Sequence of the target, the type III secretion system chaperone SsaE from Salmonella enterica I: MLLHSREEAKGIILQLRAARKQLEENNGKLQDPQQYQQNTLLLEAIEQAENIINIIYYRYHNSALVVSEQE

Sequence of the starting antibody Fv: VH: EVQLLESGGGLVQPGGSLRLSCAASGFTFSNALMSWVRQAPGKGLEWVSAIFGLDGGTYYADSVKGRFTISRDNSKNTLYLQMNSLRAEDTAVYYCAKDINGLFTFAFWGQGTLVTVSS VL: DIQMTQSPSSLSASVGDRVTITCRASQSIDDALNWYQQKPGKAPKLLIYAASSLQSGVPSRFSGSGSGTDFTLTISSLQPEDFATYYCQQYYSGTATFGQGTKVEIK

Folding the sequences together gives this model.
Amino acid sequence: MLLHSREEAKGIILQLRAARKQLEENNGKLQDPQQYQQNTLLLEAIEQAENIINIIYYRYHNSALVVSEQE
Amino acid sequence: EVQLLESGGGLVQPGGSLRLSCAASGFTFSNALMSWVRQAPGKGLEWVSAIFGLDGGTYYADSVKGRFTISRDNSKNTLYLQMNSLRAEDTAVYYCAKDINGLFTFAFWGQGTLVTVSS
Amino acid sequence: DIQMTQSPSSLSASVGDRVTITCRASQSIDDALNWYQQKPGKAPKLLIYAASSLQSGVPSRFSGSGSGTDFTLTISSLQPEDFATYYCQQYYSGTATFGQGTKVEIK
């Protein structure tokens, strides 16, 4: 499974972080309350997905998945 | 808003037992990584124990292994720490803590509950 | 186990000073390092996670840097509310380990 490979798990985390960054940028521009609420829910879902990957990785490898990135 | 409230601290003799509780609200408790962190009077922070949200896996500091048991009751949104065979060095303020990234990053803390182990 | 050693144990500084606190791990922990602030009688407050990421609501005068074994917390211009004890904490493996703390006192 992807979470057994450090590089594959790291890739998924980086994709989730990129998606978060895009949604946060979009939320700064939105005036529509419904669209703002939808993007907020998506941000929460991305946060939970990242947390789950980190937990599963730690439980399998007994060490943290550390993902260094540029902002 | 995340809220954590510890209770159950008190004075106990060496060799005794005590159970701490942490009432939680403002987040999905069943998914959270939760920890106990303690601080002896005038000393630094020491992580004690953690329980993972997904599989309920538990971890303990070597100083408490075999004596302390962390558990959770998701129906009551409550974290517990059962402390047995207490020693003087277990005297501390015990904090309940919740992480933000699933990796022992404690963004939310309760106010703490004092445990004093004294003969 | 991974040992975390903070330096200095205490320091005295004036409002407006740049303050630097260091933390050294006994083995590489990549970026798996957090910084906390604690005032007397209060619970710790998370400042920095993943070595350099600023926690929401934390003033931008706080910054973290480093990777591997050597890490630094910097307060660019010390404010009256910043007099506190600061802890680093690794989460790379062996669960979590805190440094012994650095007390920042008013000069």
């Amino acid at each position: 499974m992807l979470l057994h490979s450090r590089e594959e798990a790291k890739g998924i985390i980086l994709q989730l972080r990129a998606a978060r960054k895009q949604l946060e940028e979009n939320n700064g521009k939105l005036q529509d309350p419904q669209q703002y609420q939808q993007n907020t829910l998506l941000l929460e879902a991305i946060e939970q997905a990242e947390n789950i990957i980190n937990i599963i990785y730690y439980r399998y490898h007994n060490s943290a998945l550390v993902v260094s990135e540029q902002e | 808003e995340v809220q954590l409230l510890e209770s159950g601290g008190g004075l106990v003799q060496p060799g005794g037992s005590l159970r701490l509780s942490c009432a939680a609200s403002g987040f999905t408790f069943s998914n959270a990584l939760m920890s106990w962190v303690r601080q002896a009077p005038g000393k630094g922070l020491e992580w004690v124990s953690a329980i993972f949200g997904l599989d309920g896996g538990t971890y303990y500091a070597d100083s408490v292994k075999g004596r302390f048991t962390i558990s959770r009751d998701n129906s009551k949104n409550t974290l517990y720490l059962q402390m047995n065979s207490l020693r003087a060095e277990d005297t501390a303020v015990y904090y309940c803590a919740k992480d933000i990234n699933g990796l022992f990053t404690f963004a939310f803390w309760g106010q703490g509950t004092l445990v004093t182990v004294s003969s | 186990d991974i040992q975390m050693t903070q330096s200095p144990s205490s320091l005295s500084a004036s409002v407006g000073d740049r303050v630097t606190i260091t933390c050294r791990a006994s083995q590489s922990i990549d970026d798996a390092l957090n910084w906390y602030q604690q005032k007397p009688g209060k619970a710790p407050k998370l400042l920095i996670y993943a070595a350099s990421s600023l926690q929401s609501g934390v003033p931008s005068r706080f910054s973290g840097s480093g990777s591997g074994t050597d890490f630094t917390l910097t307060i660019s211009s010390l404010q009256p509310e910043d007099f506190a004890t600061y802890y680093c904490q690794q989460y790379y493996s062996g669960t979590a380990t805190f440094g012994q703390g650095t007390k920042v006192e008013i000069k």

The site comprised a target helix bearing Asn54, Ile55, Tyr58 and Arg59, and the following loop with Ser63, Ala64, Val66 and Ser68. The heavy chain mainly covered the helix and the light chain mainly the loop. All structures and binding outcomes described here were predicted computationally, and none was measured. Numbering is sequential along each chain and follows no antibody scheme. Each mutant was compared with the baseline, the best design up to that point.

## Mutant 1

Heavy p.Phe52Tyr, in CDR-H2, ranked far worse than the starting design. The phenylalanine had rested against target Ile55, Tyr58 and Arg59. Tyrosine added only a hydroxyl, yet the mutant could not be placed reliably on the target, so its contacts offered no explanation for the setback in this background.

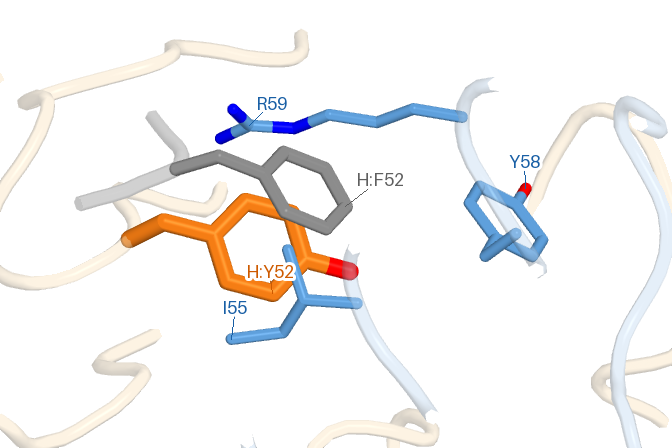
Heavy p.Phe52Tyr, with the old side chain in gray, the new one in orange and target Ile55, Tyr58 and Arg59 in blue. Each close-up shows one of several predicted models, with close polar atoms joined by dashes; some don't hold up in repeat predictions, and the text doesn't count them.

## Mutant 2

The CDR-L3 swap light p.Gly94Gln came out behind in the prediction. Glycine had only grazed target Tyr58, and with glutamine the binding mode became uncertain. The loop may have needed the small size or backbone freedom of glycine.

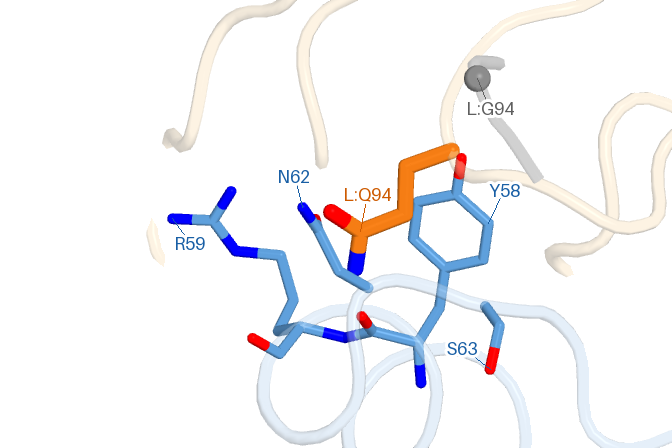
Light p.Gly94Gln laid onto the earlier design's pose, with target Tyr58, Arg59, Asn62 and Ser63.

## Mutant 3

Heavy p.Phe104Leu / light p.Ile29Trp ranked worse. Heavy Phe104 in CDR-H3 had leaned on target Tyr58, whereas light Ile29 in CDR-L1 had made no lasting target contact. The mutant had no dependable placement. Lost aromatic packing or a CDR-L1 distorted by tryptophan could have been responsible, but the swaps were not tested separately.

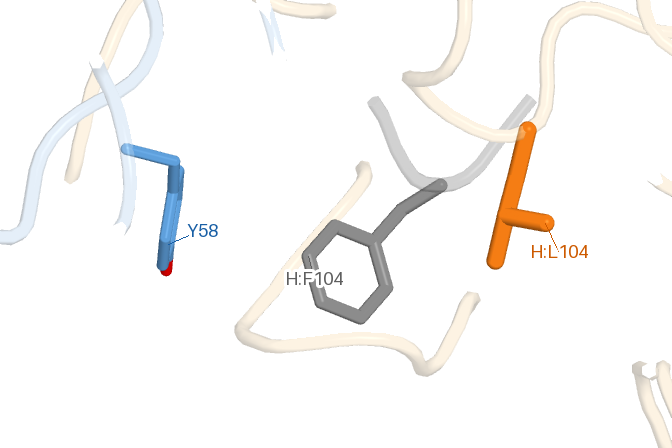
Heavy p.Phe104Leu beside target Tyr58.

## Mutant 4

With heavy p.Tyr59His / p.Asn101Leu, the design fell far behind in the prediction. Heavy Tyr59 in CDR-H2 had lain against target Tyr58 and Arg59 and hydrogen-bonded to the latter, while heavy Asn101 in CDR-H3 had bonded to target Asn54 through its backbone. The new complex was too uncertain to show which interaction had suffered.

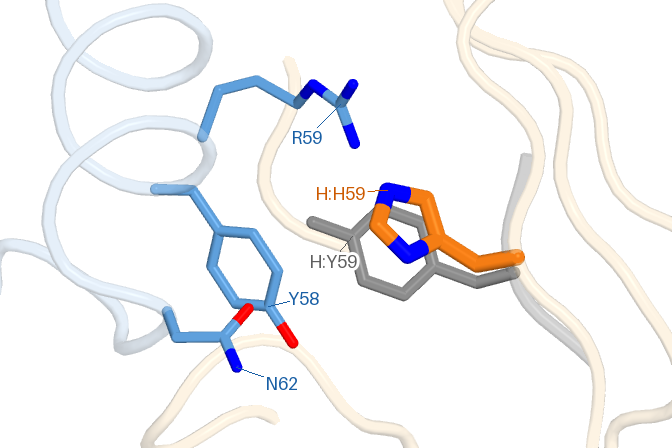
Heavy p.Tyr59His laid onto the earlier design's pose, with target Tyr58, Arg59 and Asn62.

## Mutant 5

Light p.Tyr92Thr, in CDR-L3, ranked worse than the baseline. Tyrosine had covered target Val66 and shared a main-chain hydrogen bond with target Ala64. No trustworthy arrangement emerged with threonine, whose short, branched side chain may have supported this pairing of loops less well.

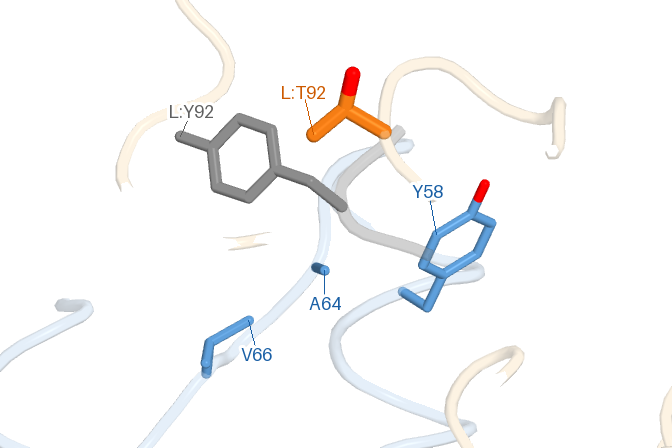
Light p.Tyr92Thr with target Tyr58, Ala64 and Val66.

## Mutant 6

The pair heavy p.Gly102Met / light p.Tyr92Phe came out behind in the prediction. Heavy Gly102 in CDR-H3 had brushed target Asn51 and Ile55, and light Tyr92 had engaged target Ala64 and Val66. Methionine added nonpolar bulk, while phenylalanine kept the ring without its hydroxyl. The mutant's interface was unresolved, and neither swap could be blamed individually.

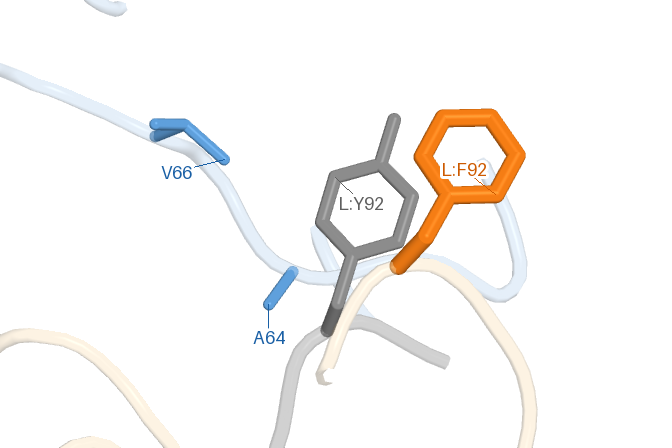
Light p.Tyr92Phe with target Ala64 and Val66.

## Mutant 7

Light p.Asp31Ile, in CDR-L1, ranked better and became the baseline. Aspartate had hydrogen-bonded to target Ser68, whereas isoleucine settled against both Val66 and Ser68 of the target. Nonpolar contact with the valine was apparently worth more than the polar bond it replaced.

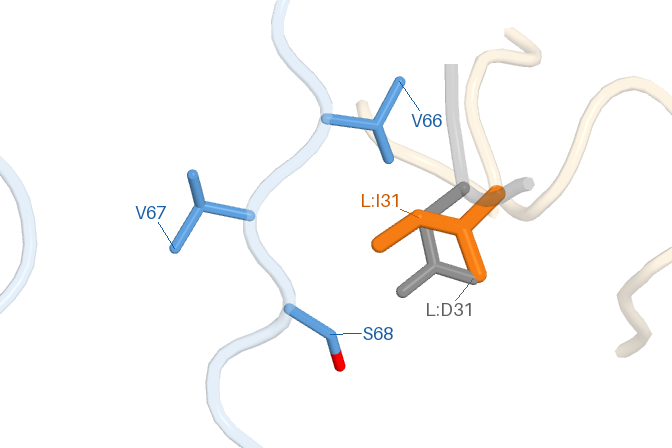
Light p.Asp31Ile with target Val66, Val67 and Ser68.

## Mutant 8

At the next CDR-L1 position, light p.Ala32Asp ranked far worse than the new baseline. Alanine had made only glancing contact with target Val66, and the mutant could not be positioned with confidence. A carboxylate was probably costly beside this nonpolar patch, where it would have had to shed water.

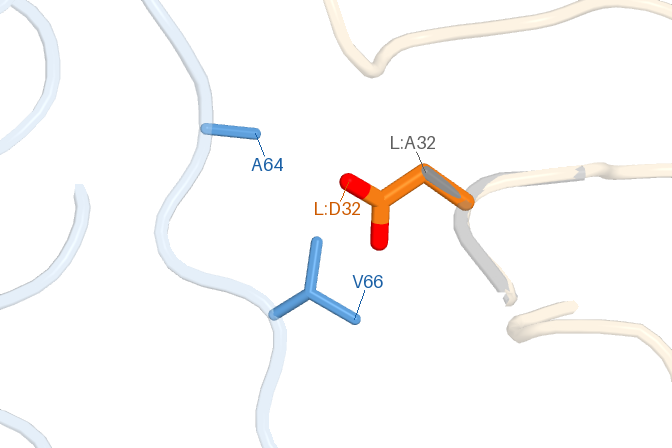
Light p.Ala32Asp laid onto the earlier design's pose, with target Ala64 and Val66.

## Mutant 9

Light p.Tyr92Gly came out behind in the prediction. The contact with target Val66 and the main-chain bond to target Ala64 both disappeared, leaving only a faint touch on Ala64. Because glycine can form the same backbone bond, its loss suggested that the tyrosine side chain had helped hold CDR-L3 in position.

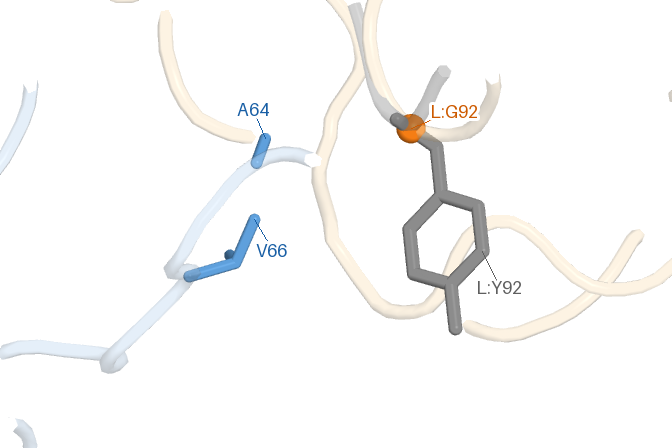
Light p.Tyr92Gly with target Ala64 and Val66.

## Mutant 10

Tested without a second swap, heavy p.Tyr59His ranked worse. Histidine preserved a hydrogen bond to target Arg59 but lost the tyrosine's close fit against target Tyr58 and Arg59. In this baseline, the larger ring seemed to contribute something that the bond alone could not replace.

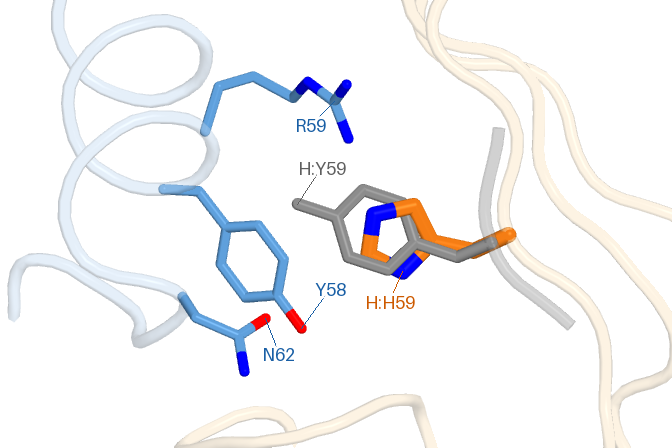
Heavy p.Tyr59His with target Tyr58, Arg59 and Asn62.

## Mutant 11

Heavy p.Asp55Asn, in CDR-H2, came out far behind in the prediction. Aspartate had sat against target Arg59 and formed a salt bridge with it, and the mutant yielded no reliable complex. Since asparagine is similar in size but neutral, the lost charge was the likeliest cause.

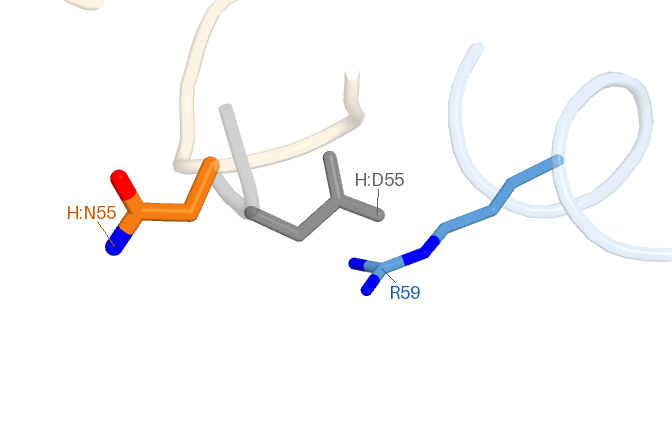
Heavy p.Asp55Asn beside target Arg59.

## Mutant 12

Heavy p.Gly102Gln / light p.Ser53Asp ranked better, and both swaps joined light Ile31 in the baseline. Heavy Gly102 had by then been making a backbone hydrogen bond to target Asn51; glutamine instead lay across target Asn51 and Ile55. In CDR-L2, light Ser53 had lacked a steady partner, but aspartate fitted against target Ser68 and Glu69, hydrogen-bonding to Ser68 and the Glu69 backbone.

Elsewhere, light Asp30 gained a salt bridge with target Arg6, the backbone of light Ser52 bonded to target Gln70, and light Tyr91 reached target Val66. Heavy Phe52 lost its packing with target Tyr58 and Arg59, as did heavy Asp55 with Arg59. The broader interface plausibly outweighed these losses, although neither swap's share was isolated.

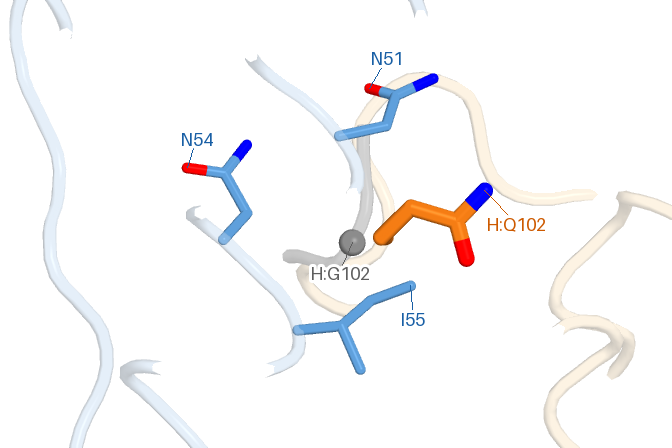
Heavy p.Gly102Gln with target Asn51, Asn54 and Ile55.

## Mutant 13

The CDR-H2 swap heavy p.Leu54Phe came out about level with the baseline and was not kept. Both side chains rested on target Ile55, so the larger ring apparently added nothing useful.

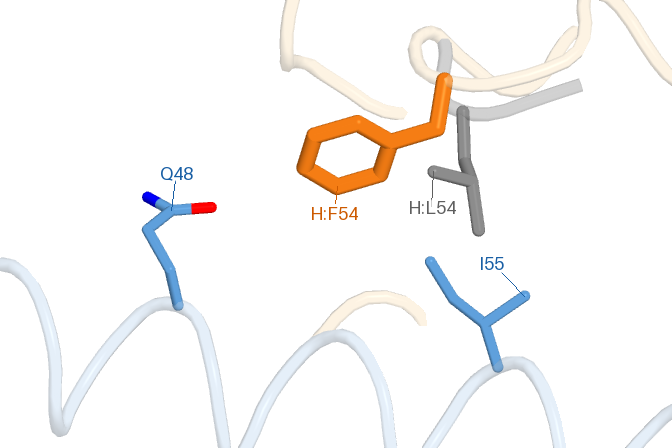
Heavy p.Leu54Phe with target Gln48 and Ile55.

## Mutant 14

Light p.Asp53Thr / p.Tyr91Leu ranked worse. Threonine retained the hydrogen bond to target Ser68 but gave up the packing there and the interactions with target Glu69. Leucine, in CDR-L3, kept contact with target Val66 and added packing and a main-chain bond with target Ala64.

Heavy-chain contacts also shifted. Heavy Asn31 gained a backbone bond to target Asn51, and heavy Phe52 and Leu54 met target Tyr58 and Ile52, respectively. However, heavy Tyr59 lost its packing with target Arg59, and heavy Gln102 with target Asn51 and Ile55. The losses seemed to outweigh the gains, but could not be assigned to one swap.

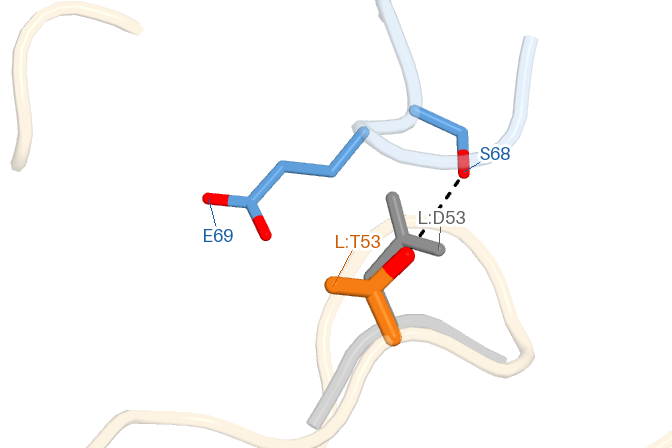
Light p.Asp53Thr, with the old binder laid onto the new pose beside target Ser68 and Glu69.

## Mutant 15

Heavy p.Phe52Tyr, repeated on the current baseline, came out ahead in the prediction and was carried forward. Phenylalanine had by this stage contacted only target Ile55, whereas tyrosine also reached target Arg59. Heavy Tyr59 meanwhile lost its hydrogen bond and packing with that arginine. The same swap had ranked far worse in mutant 1, so the intervening changes may have created room for the hydroxyl.

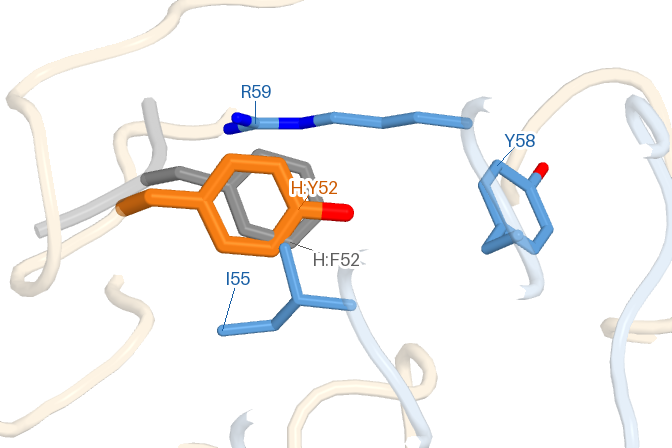
Heavy p.Phe52Tyr with target Ile55, Tyr58 and Arg59.

## Mutant 16

Heavy p.Leu54Tyr ranked about the same, and leucine stayed in the baseline. Like leucine and phenylalanine before it, tyrosine lay against target Ile55. The position appeared to accept several large side chains without favoring an aromatic one.

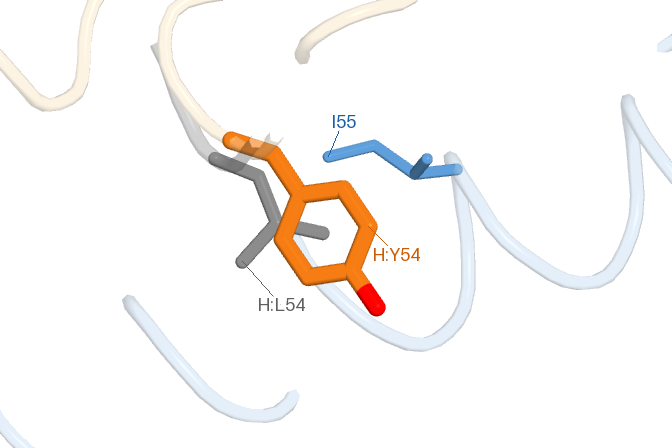
Heavy p.Leu54Tyr beside target Ile55.

## Mutant 17

In CDR-H3, heavy p.Thr105Ile left the ranking essentially unchanged and was not retained. Neither residue engaged the target consistently. Nearby heavy Leu103 lost its contact with target Ala64, at no evident net cost.

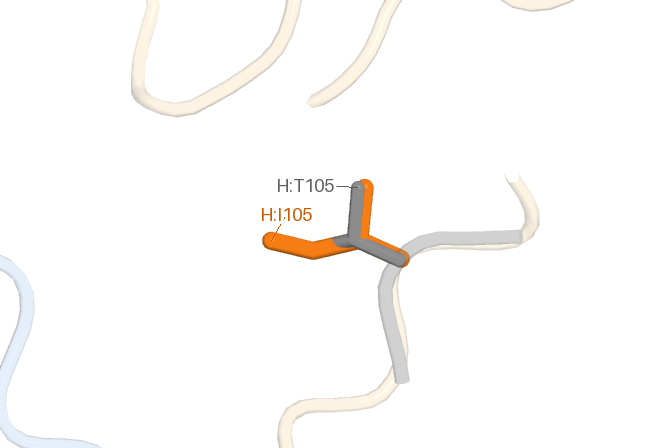
Heavy p.Thr105Ile, with no target residue close enough to be drawn.

## Final design and target preferences

The best design was mutant 15, which carried heavy p.Phe52Tyr / p.Gly102Gln and light p.Asp31Ile / p.Ser53Asp. It ranked far better than the starting design, and its interface was predicted with moderate confidence.

Final sequence: VH: EVQLLESGGGLVQPGGSLRLSCAASGFTFSNALMSWVRQAPGKGLEWVSAIYGLDGGTYYADSVKGRFTISRDNSKNTLYLQMNSLRAEDTAVYYCAKDINQLFTFAFWGQGTLVTVSS VL: DIQMTQSPSSLSASVGDRVTITCRASQSIDIALNWYQQKPGKAPKLLIYAASDLQSGVPSRFSGSGSGTDFTLTISSLQPEDFATYYCQQYYSGTATFGQGTKVEIK

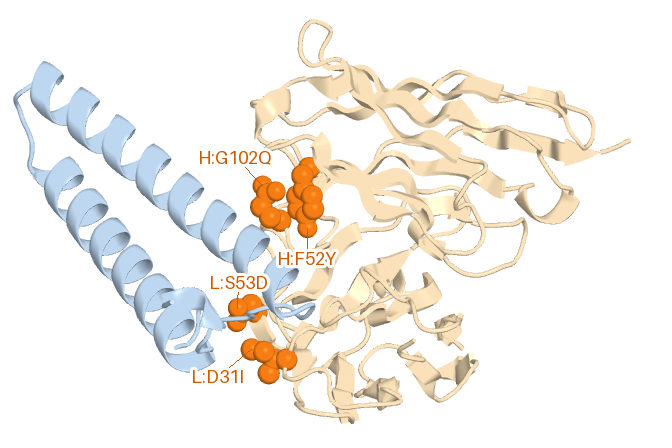
The whole final complex, with the target in pale blue, the binder in pale orange and side chains that differ from the start as orange spheres.

Along the target helix, the predictions favored a negative charge at heavy 55 opposite Arg59, alongside aromatic and nonpolar packing. Heavy Tyr52 and Leu54 covered target Ile55, and heavy Leu103 and Phe104 covered target Tyr58. Tyrosine at heavy 52 was favored only once the other retained swaps were present, whereas leucine, phenylalanine and tyrosine served about equally at heavy 54.

Along the target loop, they favored a nonpolar side chain at light 31 against Val66, and tyrosine at light 92 with its backbone paired to Ala64. Aspartate at light 53, facing target Ser68 and the Glu69 backbone, was favored jointly with glutamine at heavy 102, facing Asn51 and Ile55 on the helix.

The predictions weighed strongly against neutralizing heavy Asp55 or placing an acid at light 32 near target Val66. They also disfavored small residues at light 92, glutamine in place of light Gly94 and, while it still packed against the helix, histidine in place of heavy Tyr59.